Scientist: The site on this DUF952 domain-containing protein from Oscillatoriales mixes acidic side chains, aromatic rings and exposed loop backbone. How does a nanobody satisfy the polar groups while covering the greasy ones?

The target sequence is: MKAIPDIAFRLLQQALIKNFPKPSMEYIYHLASPAWFQAQKINSEYLPEQFSEDGFIHCCYPNQLLGVLSRYFQNTEHLMLLVIDRDKVSCDVVDENTHGGTELFPHIYGALPLAAVLRTYPLTRNEKGIFDLPE

The starting nanobody is: QVQLVETGGGLVQAGGSLRLSCATSGFTFSGYKMGWYRQAPGKERELVASIASTGYTYYADSVKGRFTISRDNAKNTISLEMNSLKPDDTAVYYCNIIRPWGSTERNWGQGTQVTVSS

Predicted starting complex, target first:
Amino acid sequence: MKAIPDIAFRLLQQALIKNFPKPSMEYIYHLASPAWFQAQKINSEYLPEQFSEDGFIHCCYPNQLLGVLSRYFQNTEHLMLLVIDRDKVSCDVVDENTHGGTELFPHIYGALPLAAVLRTYPLTRNEKGIFDLPE
Amino acid sequence: QVQLVETGGGLVQAGGSLRLSCATSGFTFSGYKMGWYRQAPGKERELVASIASTGYTYYADSVKGRFTISRDNAKNTISLEMNSLKPDDTAVYYCNIIRPWGSTERNWGQGTQVTVSS
């Protein structure tokens, strides 16, 4: 015999899930050249090829990914999506817009520790010319 | 049309100081992140310092603690104060807007020569 009725138990579980935040869920995305990223996988840190010119690593939040792909990567066939735990990045991560707009993007001001890269997804365009995105 | 005019370069002894200035026009300066770059003979152009519209600064490791970037939004200028100069700092110095993700197009000014003698 249960000590708590089934419906009360389900309601308690829903309240606990709603009221207990998960561990840090602030993930940010970077779009890397697959060949460039592959060449650096045996190192402890990653810098994109353009870092010496930009001074930071371009990133976006998950809800910005489609906009970034459409604005900046129209002529690119292959990308590697890096899923980054912002809390594991040791240098500054600054939310900013660099060109007079209002939309803020996370920028990493230094080398990205590979330990902060939680997952990678190769992105390739399908037969309709659209990147197949992970869920 | 974006225009960028660098001034303040010159010949200086090692350990000396210079202050570079960049006058800009043709865009709404106050909203843009700006950078100082340098190019030594036979080398790629590299970013040495940048400053966001909010005032956040970045410095390449080779110049940290010696160079200071600043901006004046009222005058549409950025400056680079360079102290403790070394012969390795010899280069043409340029200012520019920091480019968007994936951009390959840029308009460069003529730059200003900095020569540091030993």
């Amino acid at each position: 015999m249960k000590a708590i009725p089934d419906i009360a138990f389900r309601l308690l579980q829903q309240a606990l899930i709603k009221n207990f935040p998960k561990p840090s869920m602030e993930y940010i995305y970077h779009l890397a050249s697959p060949a460039w990223f592959q060449a650096q996988k045996i190192n402890s840190e990653y810098l994109p090829e353009q870092f010496s010119e930009d001074g930071f690593i371009h990133c976006c939040y998950p809800n910005q990914l489609l906009g970034v792909l459409s604005r900046y990567f129209q002529n690119t066939e292959h990308l590697m999506l890096l899923v980054i735990d912002r809390d594991k990045v040791s240098c500054d991560v600054v939310d900013e817009n660099t060109h007079g707009g209002t939309e803020l993007f996370p920028h990493i001001y230094g080398a990205l520790p590979l330990a902060a890269v939680l997952r990678t997804y190769p992105l390739t365009r399908n037969e309709k010319g659209i990147f197949d995105l992970p869920e | 049309q974006v225009q960028l005019v660098e001034t303040g370069g010159g010949l200086v002894q090692a350990g000396g100081s210079l202050r570079l200035s960049c006058a800009t026009s043709g865009f709404t300066f106050s909203g843009y992140k700006m950078g100082w770059y340098r190019q030594a003979p036979g080398k790629e152009r590299e970013l040495v310092a940048s400053i966001a519209s909010t005032g956040y600064t970045y410095y390449a490791d080779s110049v940290k603690g010696r160079f200071t970037i600043s901006r004046d939004n009222a005058k549409n200028t950025i400056s680079l104060e360079m102290n403790s100069l070394k012969p390795d700092d010899t280069a043409v110095y340029y200012c520019n807007i920091i480019r968007p993700w994936g951009s390959t197009e840029r308009n460069w000014g003529q730059g200003t020569q900095v020569t540091v003698s030993s």

Colleague: We can compare each variant with its parent, the best design so far, numbering residues sequentially along each chain. All structures and binding effects here are computed and would need confirming by experiment.

Scientist: What does K33R do, in CDR1?

Colleague: It is predicted to impair binding. Arginine keeps lysine's salt bridge to target Glu96 and hydrogen bond to Tyr109, but loses contact with Phe56 and the backbone hydrogen bond to Thr98. Binder Arg99 and Arg106 also lose salt bridges, so the larger group may shift the fit.

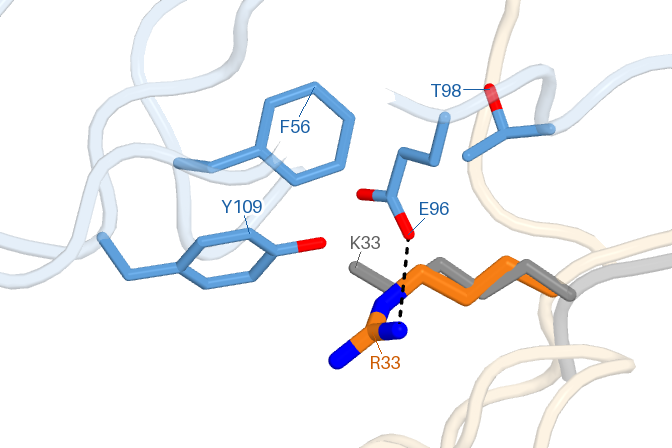
K33R is shown with target Phe56, Glu96, Thr98 and Tyr109, the old side chain in gray, the new in orange and the target in blue. In every panel, a dashed line is a polar contact in that particular model; the text follows the consensus of the predictions, so the two can differ.

Scientist: And the mutation Y56G, in CDR2?

Colleague: That is predicted to impair binding severely. Binder Tyr56 hydrogen-bonds to target Asp92 and lies against Val94 and Tyr109. Glycine, with no side chain, makes no lasting contact, which probably leaves that patch uncovered.

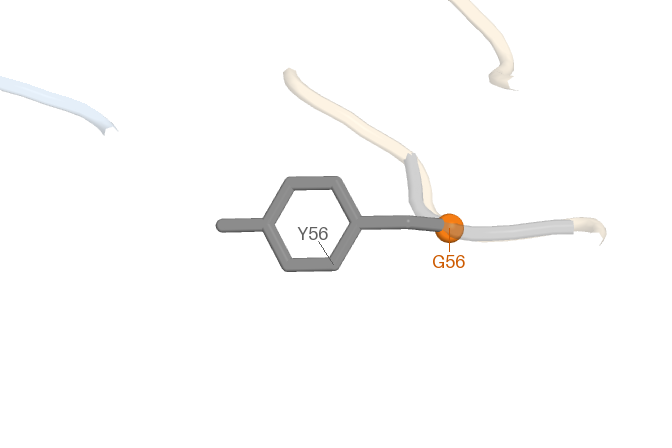
Y56G is shown with the old binder laid onto the new pose and no target residue near enough to draw.

Scientist: What about R99N, in CDR3?

Colleague: Predicted binding is greatly impaired. Binder Arg99 forms salt bridges with target Glu53 and Asp54, which the shorter, neutral asparagine cannot do. The variant has no reliable modelled placement, so its contacts are uncertain.

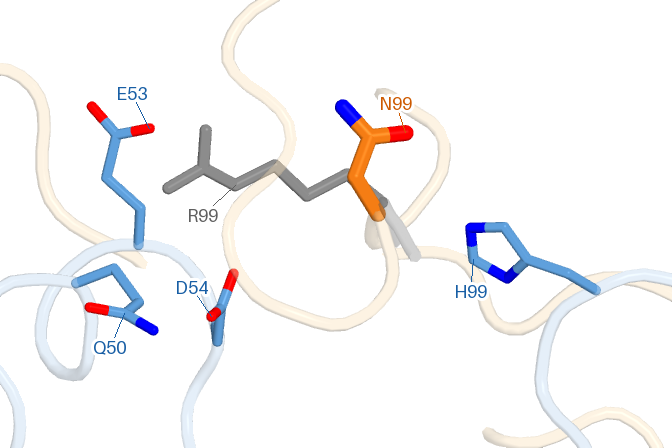
R99N is shown with target Gln50, Glu53, Asp54 and His99.

Scientist: How does W101L fare, in the same loop?

Colleague: It is predicted to improve binding, and becomes the parent. Tryptophan touches target His30, Leu31, His58, Cys59, Val68, Tyr72 and Phe73. Leucine keeps only His58, Tyr72 and Phe73, and binder Arg99 loses its bridge to Glu53. Those losses don't explain the gain, though a smaller hydrophobic group may fit more comfortably.

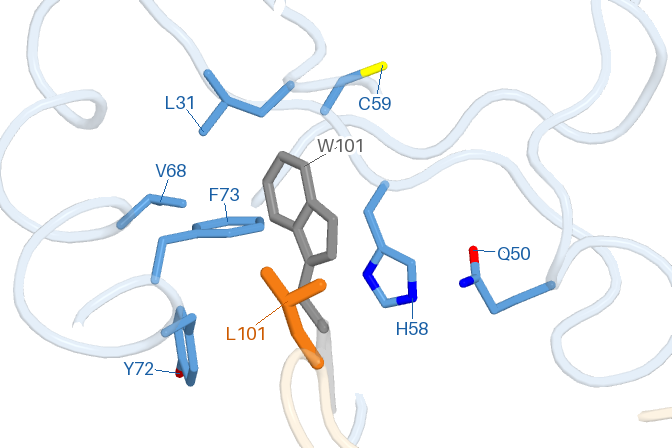
W101L is shown with target Leu31, His58, Cys59, Val68, Tyr72 and Phe73.

Scientist: And P100D, next door?

Colleague: This mutation is predicted to improve binding and is carried forward. Proline rests against target His99, while aspartate also touches and hydrogen-bonds to Thr98. Binder Ile97 and Ile98 gain contact with the same target loop, although Ile98 leaves target Phe56. CDR3 may settle better against that loop.

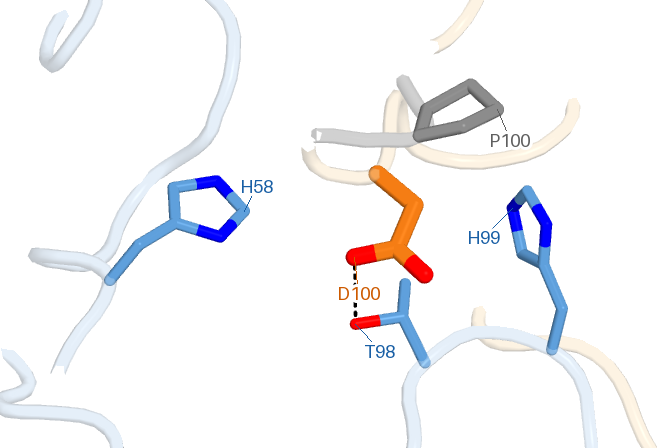
P100D is shown with target His58, Thr98 and His99.

Scientist: Back in CDR1, what does Y32R do?

Colleague: It is predicted to impair binding sharply. Like tyrosine, arginine contacts target His99, and it adds a hydrogen bond to the Thr98 backbone. But binder Lys33 loses its own backbone bond to Thr98, and Ile97 and Ile98 lose their new contacts. The added bond seems to come at its neighbours' expense.

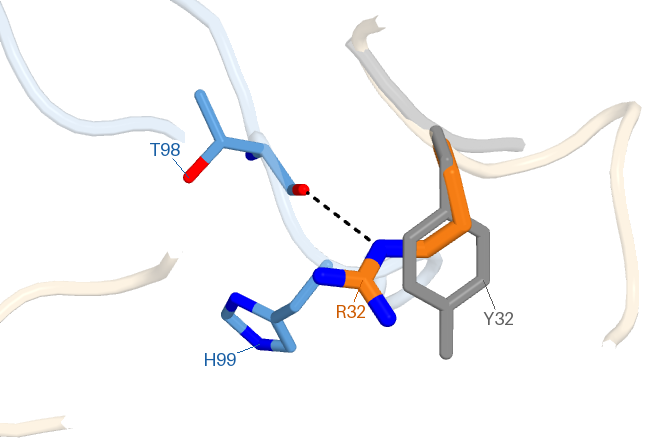
Y32R is shown with target Thr98 and His99.

Scientist: What happens with R106W, in CDR3?

Colleague: The variant is predicted to impair binding. Tryptophan still touches target Glu53 but cannot replace arginine's salt bridge, suggesting that charge matters here. Binder Asp100 also trades its hydrogen bond to target Thr98 for bonds to Tyr72 and His99.

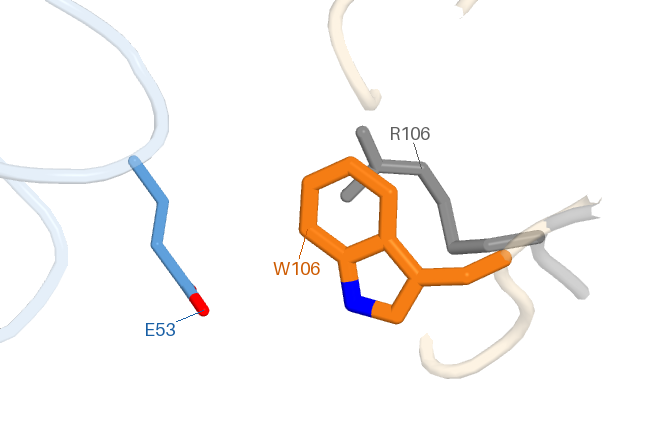
R106W is shown with target Glu53.

Scientist: And Y56H?

Colleague: Predicted binding is essentially unchanged, so tyrosine stays. Histidine preserves the hydrogen bond to target Asp92 and the contacts with Val94 and Tyr109. A smaller polar ring can apparently do the same job.

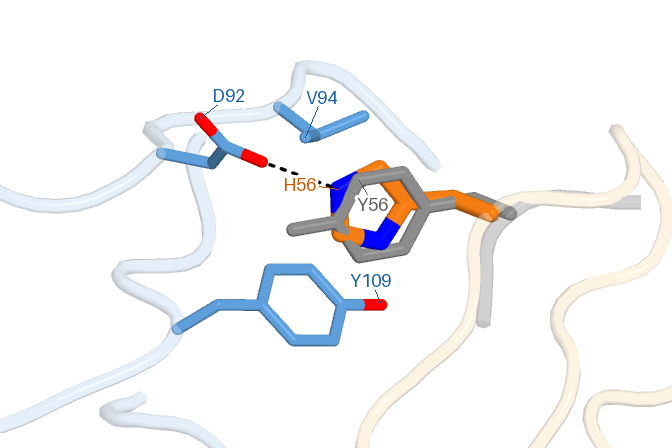
Y56H is shown with target Asp92, Val94 and Tyr109.

Scientist: What about Y58R, also in CDR2?

Colleague: It is predicted to impair binding heavily. Binder Tyr58 sits against target Phe51, Gly55 and Tyr109, an uncharged surface that plausibly suits a flat ring. With arginine, the nanobody cannot be placed with confidence.

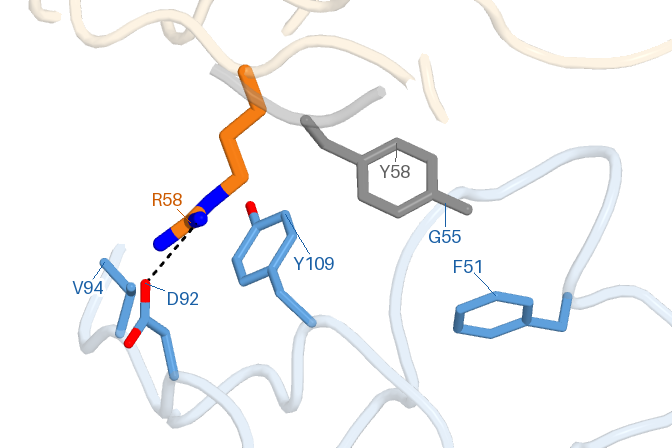
Y58R is shown with target Phe51, Gly55, Asp92, Val94 and Tyr109.

Scientist: Is Y58K any different?

Colleague: Lysine is also predicted to impair binding greatly, and its placement is equally in doubt. Both mutations swap a ring for a flexible cation, so the lost ring, the added charge or both could be responsible.

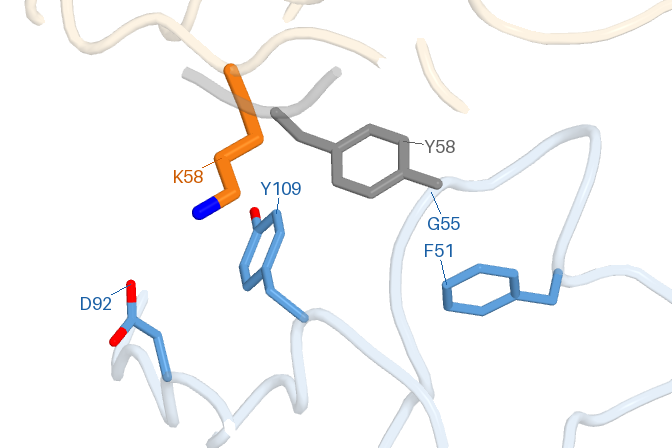
Y58K is shown with target Phe51, Gly55, Asp92 and Tyr109.

Scientist: What does K33R do now that the parent carries Asp100 and Leu101?

Colleague: Here it is predicted to leave binding about the same, and lysine stays. Arginine again keeps the bonds to target Glu96 and Tyr109 and loses Phe56, but this time the backbone bond to Thr98 survives. Its effect seems to depend on the neighbouring CDR3.

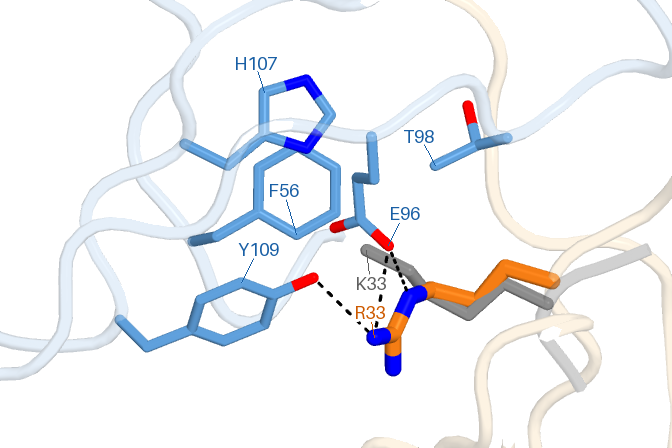
K33R is shown with target Phe56, Glu96, Thr98, His107 and Tyr109.

Scientist: And K33T?

Colleague: Threonine is predicted to improve binding, giving a new parent. It gives up lysine's links to target Glu96, Tyr109 and Phe56, keeping the contact and backbone bond with Thr98. Binder Tyr32 gains target Gly100, while binder Asp100 lets go of Thr98. The salt bridge looks dispensable, and a compact residue may let the backbones pair more easily.

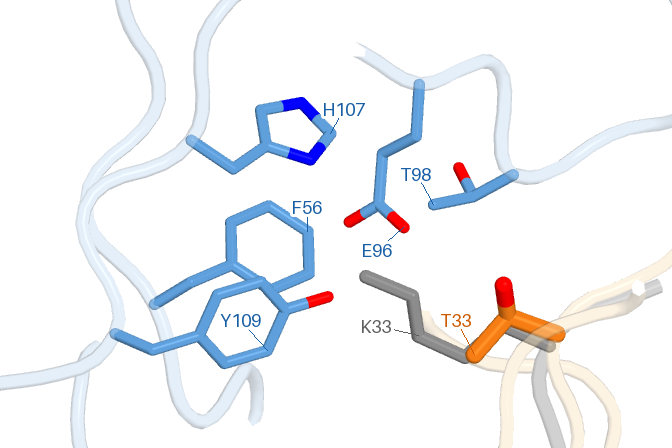
K33T is shown with target Phe56, Glu96, Thr98, His107 and Tyr109.

Scientist: How does Y32L compare?

Colleague: It makes no appreciable difference to predicted binding and is not kept. Leucine retains tyrosine's contact with target His99 but not Gly100. Given the arginine result, an uncharged side chain may matter more here than a ring.

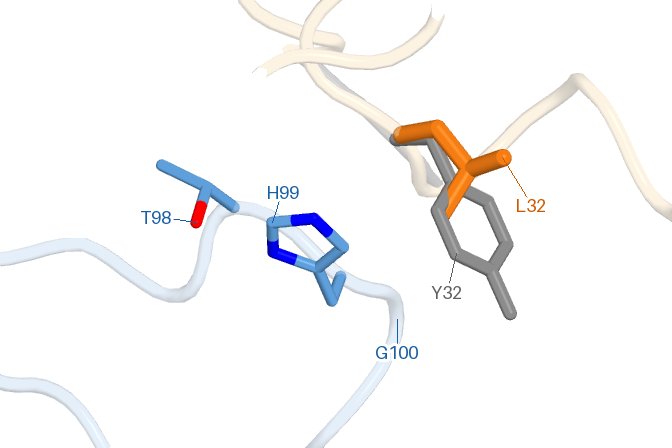
Y32L is shown with target Thr98, His99 and Gly100.

Scientist: What about Y56K?

Colleague: That mutation is predicted to impair binding. Lysine replaces the hydrogen bond to target Asp92 with a salt bridge and still reaches Val94 and Tyr109, but binder Tyr37 loses its hold on target Glu53. Since histidine is tolerated, a rigid ring may position the nanobody better than a flexible chain.

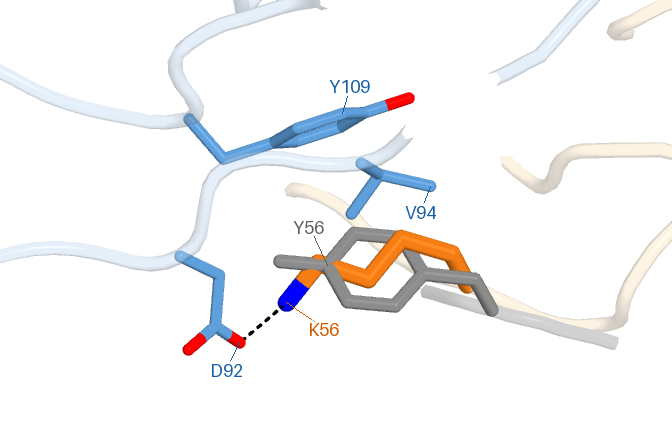
Y56K is shown with target Asp92, Val94 and Tyr109.

Scientist: And R99E?

Colleague: Binding is predicted to be severely impaired. In this parent, arginine touches target Gln50 and bridges to Glu53 and Asp54. Glutamate only grazes Asp54, His58 and His99, and is probably repelled by the acidic pair. Together with asparagine, it suggests a need for positive charge.

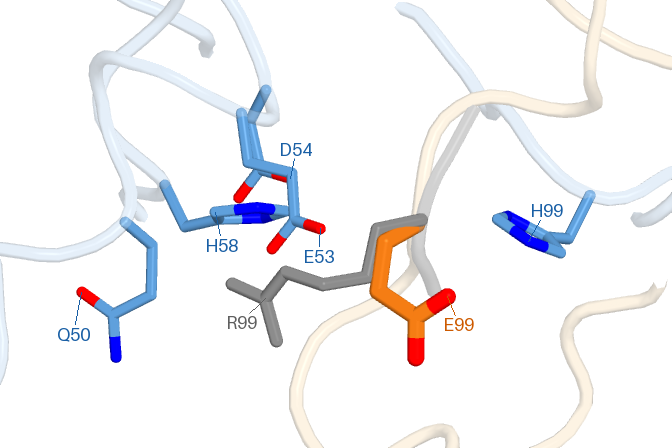
R99E is shown with target Gln50, Glu53, Asp54, His58 and His99.

Scientist: What does T33L do?

Colleague: It is predicted to impair binding strongly. Leucine keeps the backbone bond to target Thr98 and adds contact with Phe56, while binder Tyr32 loses target Gly100 and binder Ile98 loses Thr98. These modest changes don't fully explain so large a drop. Size alone cannot either, since the longer lysine serves in earlier parents.

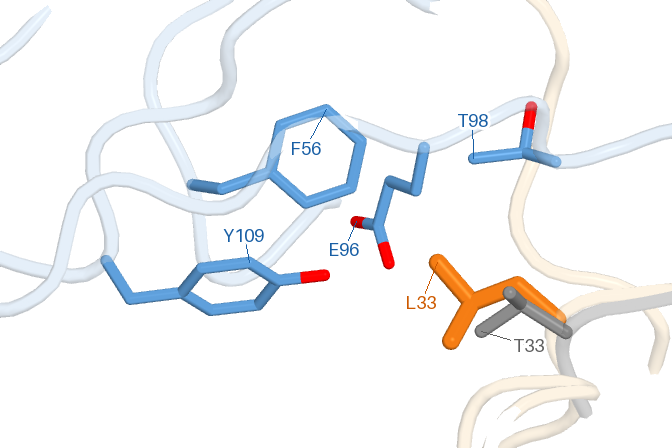
T33L is shown with target Phe56, Glu96, Thr98 and Tyr109.

Scientist: Which design is best overall?

Colleague: The one carrying K33T, P100D and W101L. It is predicted to bind far better than the starting nanobody, with a confidently modelled interface.

Its sequence is: QVQLVETGGGLVQAGGSLRLSCATSGFTFSGYTMGWYRQAPGKERELVASIASTGYTYYADSVKGRFTISRDNAKNTISLEMNSLKPDDTAVYYCNIIRDLGSTERNWGQGTQVTVSS

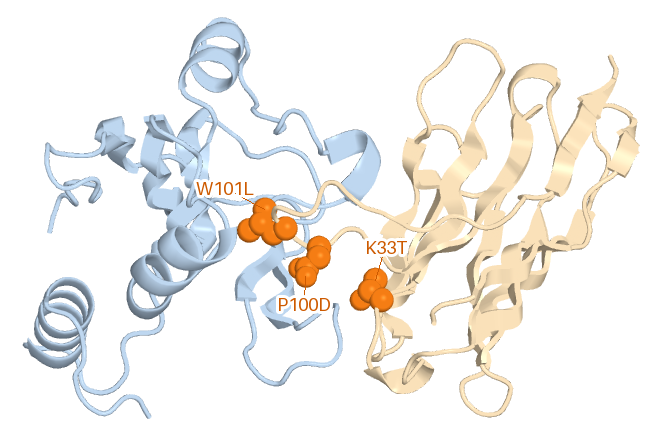
The final complex is shown with the target in pale blue, the binder in pale orange and the mutated side chains as orange spheres.

Scientist: So what does this target want from a binder?

Colleague: The predictions favor positive charge facing target Glu53 and Asp54, supplied by binder Arg99 and Arg106. In CDR2 they favor rings: tyrosine or histidine at 56 to meet target Asp92 and Val94, and tyrosine at 58 against Phe51 and Tyr109.

Along the target loop from Thr98 to Gly100, they favor backbone hydrogen bonds from binder Gly31, Thr33 and Ile98, with an uncharged residue at 32 and aspartate over proline at 100. Leucine at 101 is preferred to tryptophan beside target His58 and Tyr72. Framework Tyr37 and Leu47 also bond to the target backbone, though neither is varied here.

The predictions argue against removing the charge at binder positions 99 or 106, placing the tested cations at 32, 56 or 58, and using glycine at 56 or leucine at 33. An extra contact or salt bridge is not enough to improve predicted binding, especially when other contacts give way.